Interviewer: The target is amicyanin from Nocardia: MKFSPATLTVKTGDTVTWKFADRVPHAVQGIGDAAMGINSPIFTKGEWSYTFPVAGTYRYLCPLHPDMRGTVTVQ

The starting antibody Fv is: VH: QVQLVQSGAEVKKPGSSVKVSCKASGGISRSDIIHWVRQAPGQGLEWMGGILPSFDYADYNQRFKGRVTITADESTSTAYMELSSLRSEDTAVYYCARDNIYLRRGRAFDYWGQGTLVTVSS VL: DIVMTQTPLSLSVTPGQPASISCRSSQSFDDDDDYTQLHWYLQKPGQSPQLLIYFVSNRDSGVPDRFSGSGSGTDFTLKISRVEAEDVGVYYCMQDEFFPLTFGQGTKLEIK

Folding the sequences together gives this model.
């Protein structure tokens, strides 16, 4: 299982939406203190969104599937 | 705060099954994972699998897939590990351990049960 | 599977002397931050494992400050600045960055 796309570039103020439809529990969790706001509930389907107010590089993962990783670069 | 209390030692014959219980006396949060780890006599630790009880979602070490079933009863805060088709090589102490999916709560097996000795002998 | 290789497998230490245990992974934990999922456990004789260090370098509650962890990439180290009699047991590193979760083989620490 992987996030697609695994890397994404957006601008400050943009909203990123994660969608899951595979009936497997997932969460989106930021890696490190700067990404602390990326902290979705656990869900098996549907979507979760986060708006990025600050420029930076934000790494995240699914804590139930730690090899599912992604990066949002905010400019 | 959390104690993980496991069922007692068992002696089993080859080809049978064993089901070990693990009760979290302080409760289990919706983000907690209960893992199962075994240790054969004189050997190291081997991860078997884990369960997220609130979603009845279990994942397994592939080397045990097909023989191990991990379940939970959220209402009693109890997880179960059942190992089937037992062999003498399955003689081990079986531990449960807690983890939490949120990185800030320490995803690190911070509480362990006392262990359950399962002896498989003919 | 990620293989975690500990060295040494056994050490005998005079009380008050330092000890150092290495853990090497077969694959780099390519993290640029302080969030590498590499942990250390102590199993004292006849006991369940107990958490010592989480995320490379963070001591669990109640763990004495003579224990410290460090490392990155493929190489991680647990250090005990002054070994005490209560430190006897088997030390394990564990990674939970990749499935399946894997432990090192263990390092047995004895008092000389």
């Amino acid at each position: 299982m992987k996030f697609s796309p695994a890397t994404l570039t957006v601008k400050t103020g943009d909203t990123v939406t994660w969608k899951f439809a595979d009936r497997v529990p997932h969460a989106v969790q930021g890696i490190g203190d700067a990404a602390m706001g990326i902290n979705s509930p656990i869900f098996t389907k549907g979507e979760w969104s986060y708006t990025f107010p600050v420029a930076g590089t934000y790494r995240y993962l699914c804590p139930l599937h730690p090899d599912m990783r992604g990066t949002v670069t905010v400019q | 705060q959390v104690q993980l209390v496991q069922s007692g030692a068992e002696v089993k014959k080859p080809g049978s099954s064993v089901k070990v219980s693990c009760k979290a006396s302080g409760g289990i949060s919706r983000s907690d994972i209960i893992h199962w780890v075994r240790q054969a006599p004189g050997q190291g630790l081997e991860w078997m699998g884990g369960i997220l009880p609130s979603f009845d979602y279990a994942d397994y070490n592939q080397r045990f897939k097909g023989r191990v079933t991990i379940t939970a009863d959220e209402s009693t805060s109890t997880a179960y590990m059942e190992l089937s088709s037992l062999r003498s090589e399955d003689t081990a102490v079986y531990y449960c351990a807690r983890d939490n999916i949120y990185l800030r709560r320490g995803r690190a097996f911070d509480y362990w049960g006392q262990g359950t000795l399962v002896t498989v002998s003919s | 599977d990620i293989v975690m290789t500990q060295t040494p497998l056994s050490l005998s230490v005079t009380p008050g002397q330092p000890a150092s245990i290495s853990c090497r992974s077969s694959q780099s934990f390519d993290d640029d931050d302080d969030y590498t999922q590499l942990h250390w456990y102590l199993q004292k004789p006849g006991q369940s494992p107990q958490l010592l260090i989480y995320f490379v370098s963070n001591r669990d509650s109640g763990v004495p400050d003579r224990f410290s962890g460090s490392g990155s990439g493929t190489d991680f180290t647990l250090k005990i600045s002054r070994v005490e009699a209560e430190d006897v047991g088997v030390y394990y590193c564990m990674q939970d960055e990749f499935f399946p979760l894997t432990f090192g083989q263990g390092t047995k620490l004895e008092i000389k």

How does it sit?

Designer: All structures and outcomes here are computed, not measured. With each chain numbered sequentially, heavy-chain Leu52, Phe55, Tyr57 and Ile101 cover a hydrophobic patch around target Pro25, Ile42 and Leu64. Light-chain Asp31 forms salt bridges with target Arg59 and Arg69, and light-chain Glu97 also pairs with Arg69. Each step starts from the parent sequence, meaning the best design so far.

Interviewer: Heavy-chain Phe55 touches target Pro25, Ile42 and Thr44. Heavy-chain Ile101 touches target Ile42, Pro63 and Leu64, and its backbone hydrogen-bonds to Gln29. Would I regret ordering p.Phe55Ala/p.Ile101Phe?

Designer: Probably; predicted binding gets worse. No reliable pose emerges, so contacts cannot explain why.

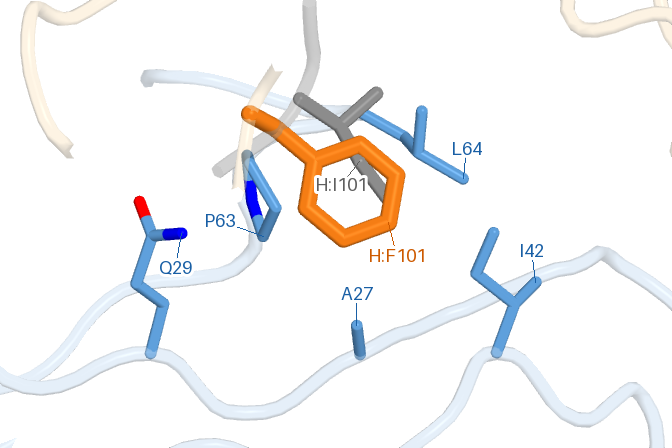
Heavy-chain p.Ile101Phe, old side chain gray and new orange, with target Gln29, Ile42, Pro63 and Leu64 in blue. Only one of the repeated predictions is pictured each time, with dashes for its possible hydrogen bonds; the text goes by what most predictions agree on, which may be fewer bonds.

Interviewer: Heavy-chain Arg107 hydrogen-bonds to the backbone of target Pro63. Is p.Arg107His worse at binding than the parent sequence?

Designer: No, it's predicted to be better, and it carries forward. Histidine keeps that bond, while heavy-chain Leu103 loses target Gln29. A shorter, less flexible donor may make the bond at lower cost.

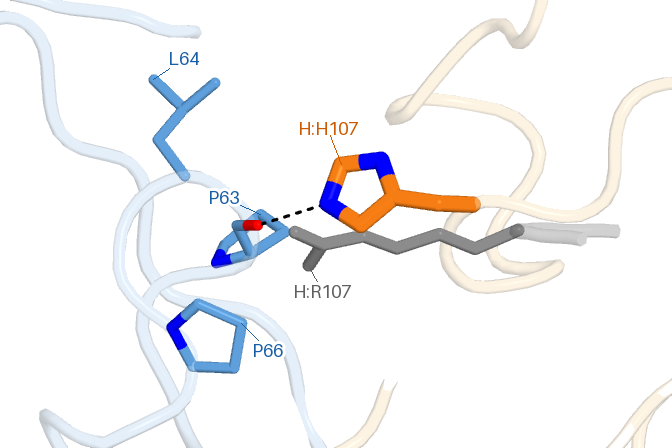
Heavy-chain p.Arg107His with target Pro63, Leu64 and Pro66.

Interviewer: Heavy-chain Tyr57 rests against target Val24 and Pro25 and hydrogen-bonds to His65. Suppose p.Tyr57Leu is introduced. What happens?

Designer: Binding is expected to weaken. Leucine keeps only Pro25, which heavy-chain Leu52 no longer touches. The site probably benefits from tyrosine's broad ring and hydroxyl.

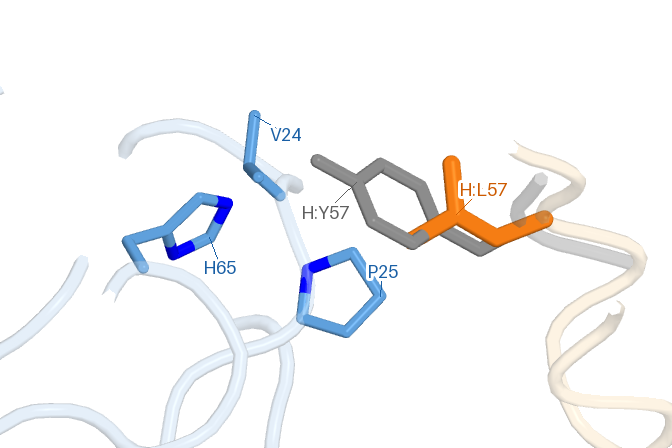
Heavy-chain p.Tyr57Leu with target Val24, Pro25 and His65.

Interviewer: Heavy-chain Phe55 spans target Pro25, Ile42 and Thr44. Does p.Phe55Asn compromise binding?

Designer: Yes, according to the prediction. Asparagine reaches only Pro25, and heavy-chain Ile101 loses target Leu64. A small polar group seems a poor cover for this largely nonpolar surface.

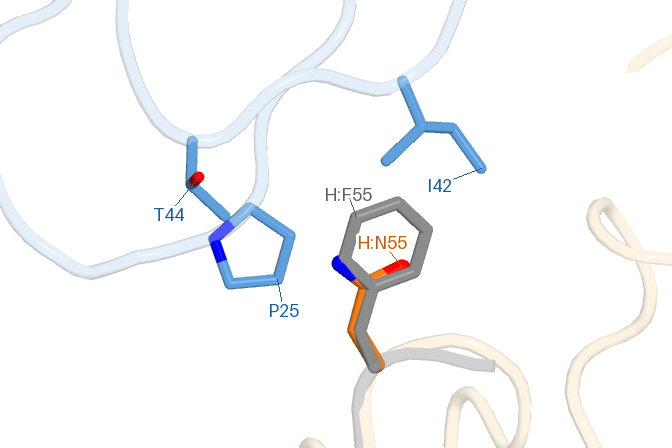
Heavy-chain p.Phe55Asn with target Pro25, Ile42 and Thr44.

Interviewer: Light-chain Asp30 grazes target Arg59. In what direction, if any, does p.Asp30Leu move binding?

Designer: Upward, as modelled, so it joins the parent sequence. Leucine lies against target Arg69, perhaps exploiting the nonpolar stretch of arginine's side chain.

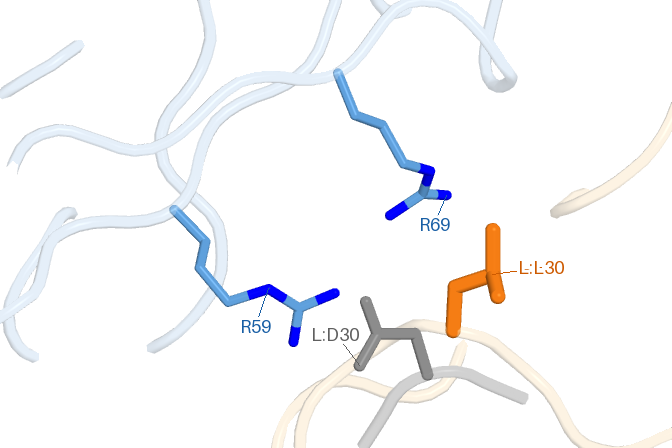
Light-chain p.Asp30Leu with target Arg59 and Arg69.

Interviewer: Light-chain Asp96 hardly reaches target Pro66. Is p.Asp96Ile favorable or unfavorable?

Designer: Neither; predicted binding looks unchanged, and the parent sequence stays. Isoleucine is just as peripheral, though light-chain Leu30 loses target Arg69.

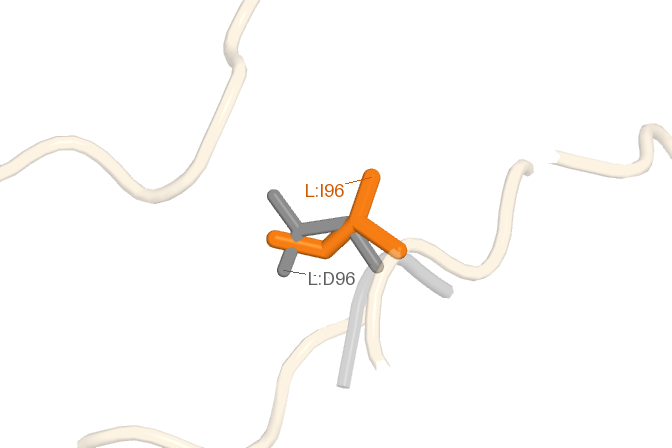
Light-chain p.Asp96Ile, with no target residue near enough to draw.

Interviewer: Light-chain Gln37 hydrogen-bonds to target Arg69, while light-chain Phe98 has no lasting target contact. Would I regret ordering p.Gln37Phe/p.Phe98Tyr?

Designer: Not really; computed binding is about the same, though the pair isn't kept. Phe37 meets target Leu61 and Tyr98 meets target Asp67, but light-chain Asp31 loses its salt bridge to Arg69. Gains and losses may cancel.

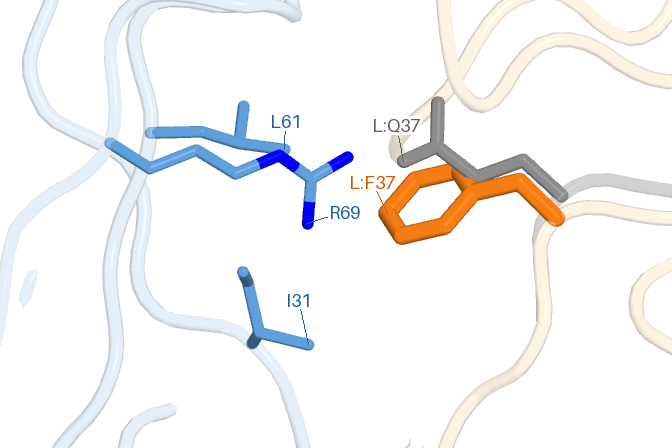
Light-chain p.Gln37Phe with target Ile31, Leu61 and Arg69.

Interviewer: Light-chain Leu30 leans on target Arg69, and light-chain Gln37 hydrogen-bonds to it. Is p.Leu30Asp/p.Gln37Arg worse than the parent sequence?

Designer: No, it's predicted to bind better, and both changes carry forward. The restored Asp30 bonds through its backbone to target Arg59. Arg37 settles against target Pro66, near the like-charged Arg69. The new contacts may outweigh that repulsion, but neither change is isolated.

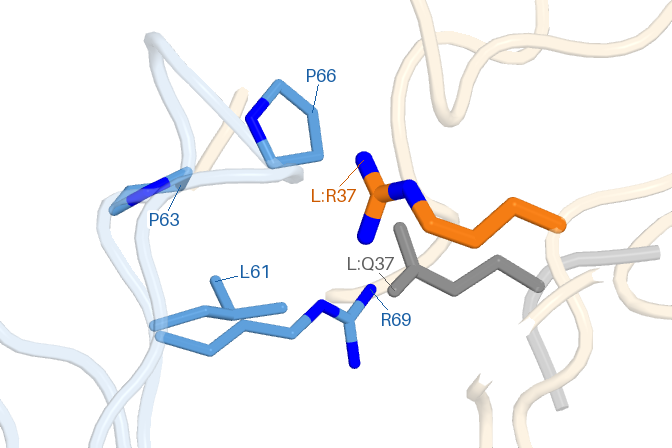
Light-chain p.Gln37Arg with target Leu61, Pro63, Pro66 and Arg69.

Interviewer: Heavy-chain Arg30 hydrogen-bonds to target Ile42's backbone, and light-chain Asp96 skims target Pro66. Suppose heavy-chain p.Arg30Ser/light-chain p.Asp96Asn is introduced. What happens?

Designer: Predicted binding weakens greatly. Ser30 only brushes Ile42, and Asn96 remains marginal. Heavy-chain Arg104 loses target Gly30 and Met36. Heavy-chain His107 trades its bond to target Pro63 for packing there and a bond to Gln29, while heavy-chain Ile33 gains target Leu64. Lost bonds to the target backbone may be responsible.

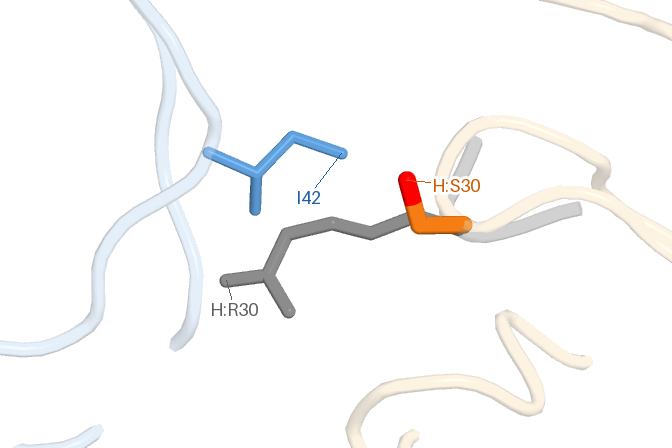
Heavy-chain p.Arg30Ser with target Ile42.

Interviewer: Heavy-chain Asp99 has no consistent target contact, and light-chain Asp30's backbone bonds to target Arg59. Does heavy-chain p.Asp99Ile/light-chain p.Asp30Leu compromise binding?

Designer: No, it's a predicted improvement and becomes the parent sequence. Leu30 regains target Arg69, while Ile99 makes no steady contact. In the heavy chain, Ile33 gains target Leu64 as Ile101 loses it, and Arg104 bonds to target Asn39. Ile99 might reshape its loop, but its share is unknown.

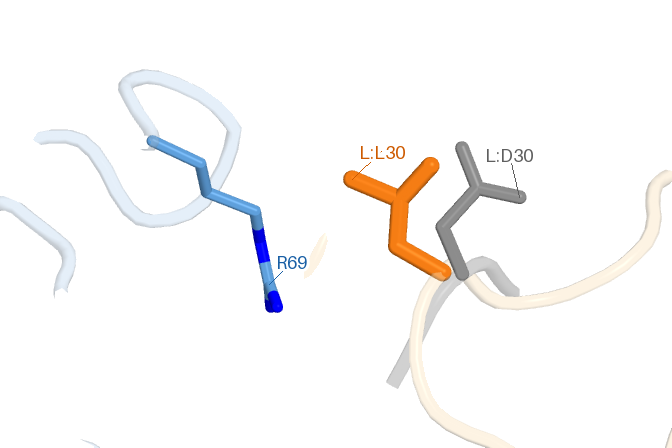
Light-chain p.Asp30Leu with target Arg69.

Interviewer: Light-chain Tyr35 covers target Ile31 and Gly32. Which way, if any, does p.Tyr35Thr move binding?

Designer: Predicted binding stays put, as does the parent sequence. Threonine keeps only Ile31, and light-chain Phe98 loses target Asp67. The ring appears dispensable.

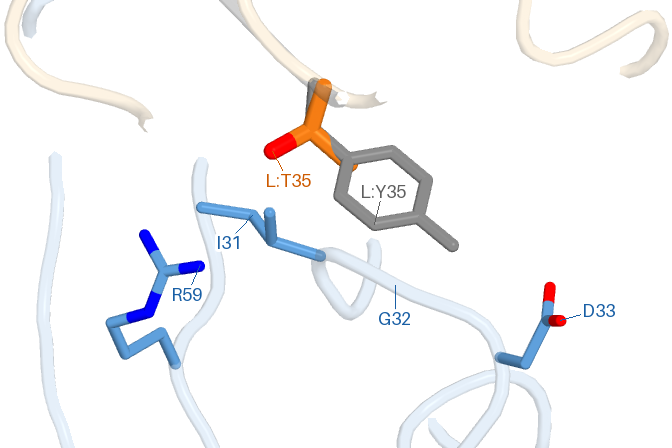
Light-chain p.Tyr35Thr with target Ile31, Gly32, Asp33 and Arg59.

Interviewer: Heavy-chain Ile101 touches target Ile42 and Pro63 and bonds to Gln29; light-chain Glu97 pairs with target Arg69. Is heavy-chain p.Ile101Phe/light-chain p.Glu97Leu favorable or unfavorable?

Designer: Strongly unfavorable, as computed. Phe101 keeps Gln29 and Pro63 but exchanges Ile42 for target Leu64. Leu97 forfeits the salt bridge, and a new one between light-chain Asp32 and target Arg59 apparently cannot compensate. Either the added bulk or the lost charge could matter.

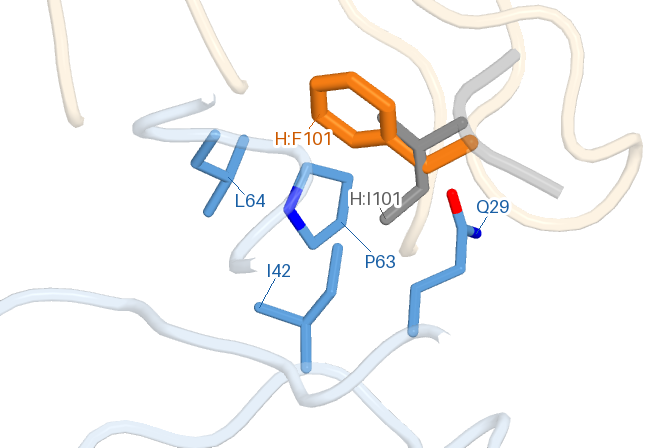
Heavy-chain p.Ile101Phe with target Gln29, Ile42, Pro63 and Leu64.

Interviewer: Heavy-chain Ser31 just brushes target Ile42, as light-chain Asp96 does target Pro66. Would I regret ordering heavy-chain p.Ser31Val/light-chain p.Asp96Tyr?

Designer: Probably; modelled binding gets much worse. Both new residues pack against those neighbors, and heavy-chain His107 gains a bond to target Gln29. However, heavy-chain Arg104 loses target Met36, Ile38 and Asn39, which may cost more.

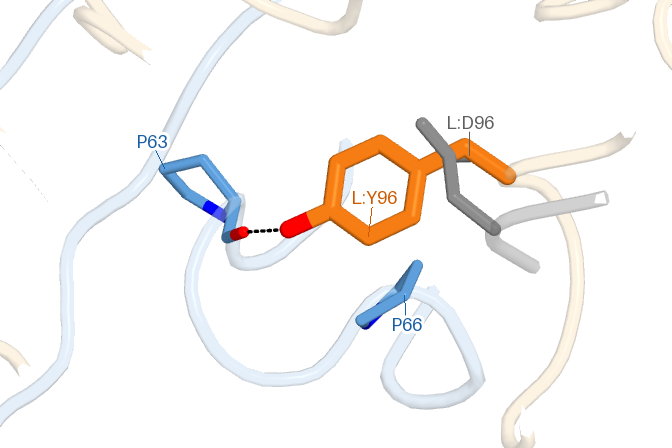
Light-chain p.Asp96Tyr with target Pro63 and Pro66.

Interviewer: Light-chain Phe98 sits against target Asp67. Is p.Phe98His worse than the parent sequence?

Designer: No, their predicted binding is comparable, and phenylalanine stays. Histidine keeps the contact, suggesting either ring serves.

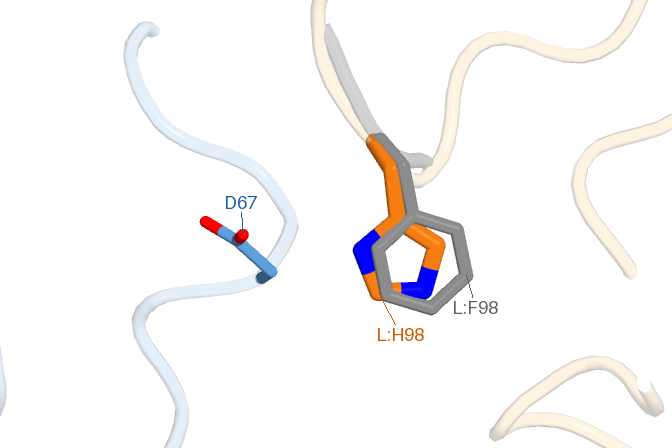
Light-chain p.Phe98His with target Asp67.

Interviewer: Heavy-chain Leu52 nestles among target Pro25, Ile42 and Leu64; light-chain Arg37 touches target Pro66 near Arg69. Suppose heavy-chain p.Leu52Trp/light-chain p.Arg37Val is introduced. What happens?

Designer: Binding is expected to weaken sharply, with no dependable pose to inspect. Tryptophan may crowd the patch, or valine may lack the reach, but both are guesses.

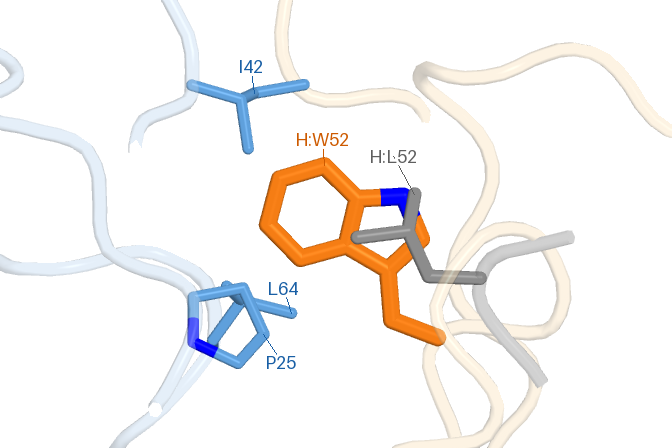
Heavy-chain p.Leu52Trp with target Pro25, Ile42 and Leu64.

Interviewer: Which design comes out best?

Designer: The one with heavy-chain p.Asp99Ile/p.Arg107His and light-chain p.Asp30Leu/p.Gln37Arg. It is predicted to bind far better than the start, with a confidently modelled interface. Its sequence is: VH: QVQLVQSGAEVKKPGSSVKVSCKASGGISRSDIIHWVRQAPGQGLEWMGGILPSFDYADYNQRFKGRVTITADESTSTAYMELSSLRSEDTAVYYCARINIYLRRGHAFDYWGQGTLVTVSS VL: DIVMTQTPLSLSVTPGQPASISCRSSQSFLDDDDYTRLHWYLQKPGQSPQLLIYFVSNRDSGVPDRFSGSGSGTDFTLKISRVEAEDVGVYYCMQDEFFPLTFGQGTKLEIK

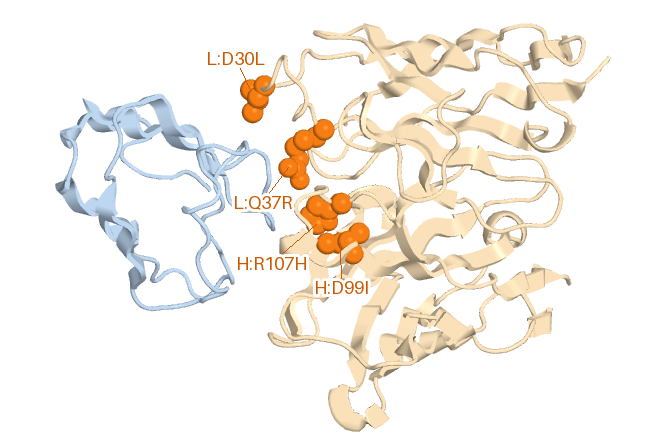
The final complex, target pale blue and binder pale orange, with side chains that differ from the start as orange spheres.

Interviewer: What does this target want from a binder?

Designer: The predictions favor fitted hydrophobic cover around target Pro25, Ile42 and Leu64. Single changes support the aromatic heavy-chain Phe55 and Tyr57, while evidence for aliphatic heavy-chain Leu52 and Ile101 comes only from pairs. Nearby, the target's backbone takes hydrogen bonds from heavy-chain Tyr102, Arg104 and His107, with histidine preferred to arginine at 107.

On the light chain, the predictions favor acidic Asp31 and Glu97 facing the target's arginines, nonpolar Leu30 against target Arg69, and long Arg37 alongside Phe99 on target Pro66. Light-chain positions 35 and 98 tolerate some variety.

They argue against shrinking heavy-chain 55 or 57 and, less certainly, against enlarging heavy-chain 52 or 101, removing light-chain Glu97's charge, or gaining packing at the expense of heavy-chain Arg104's contacts.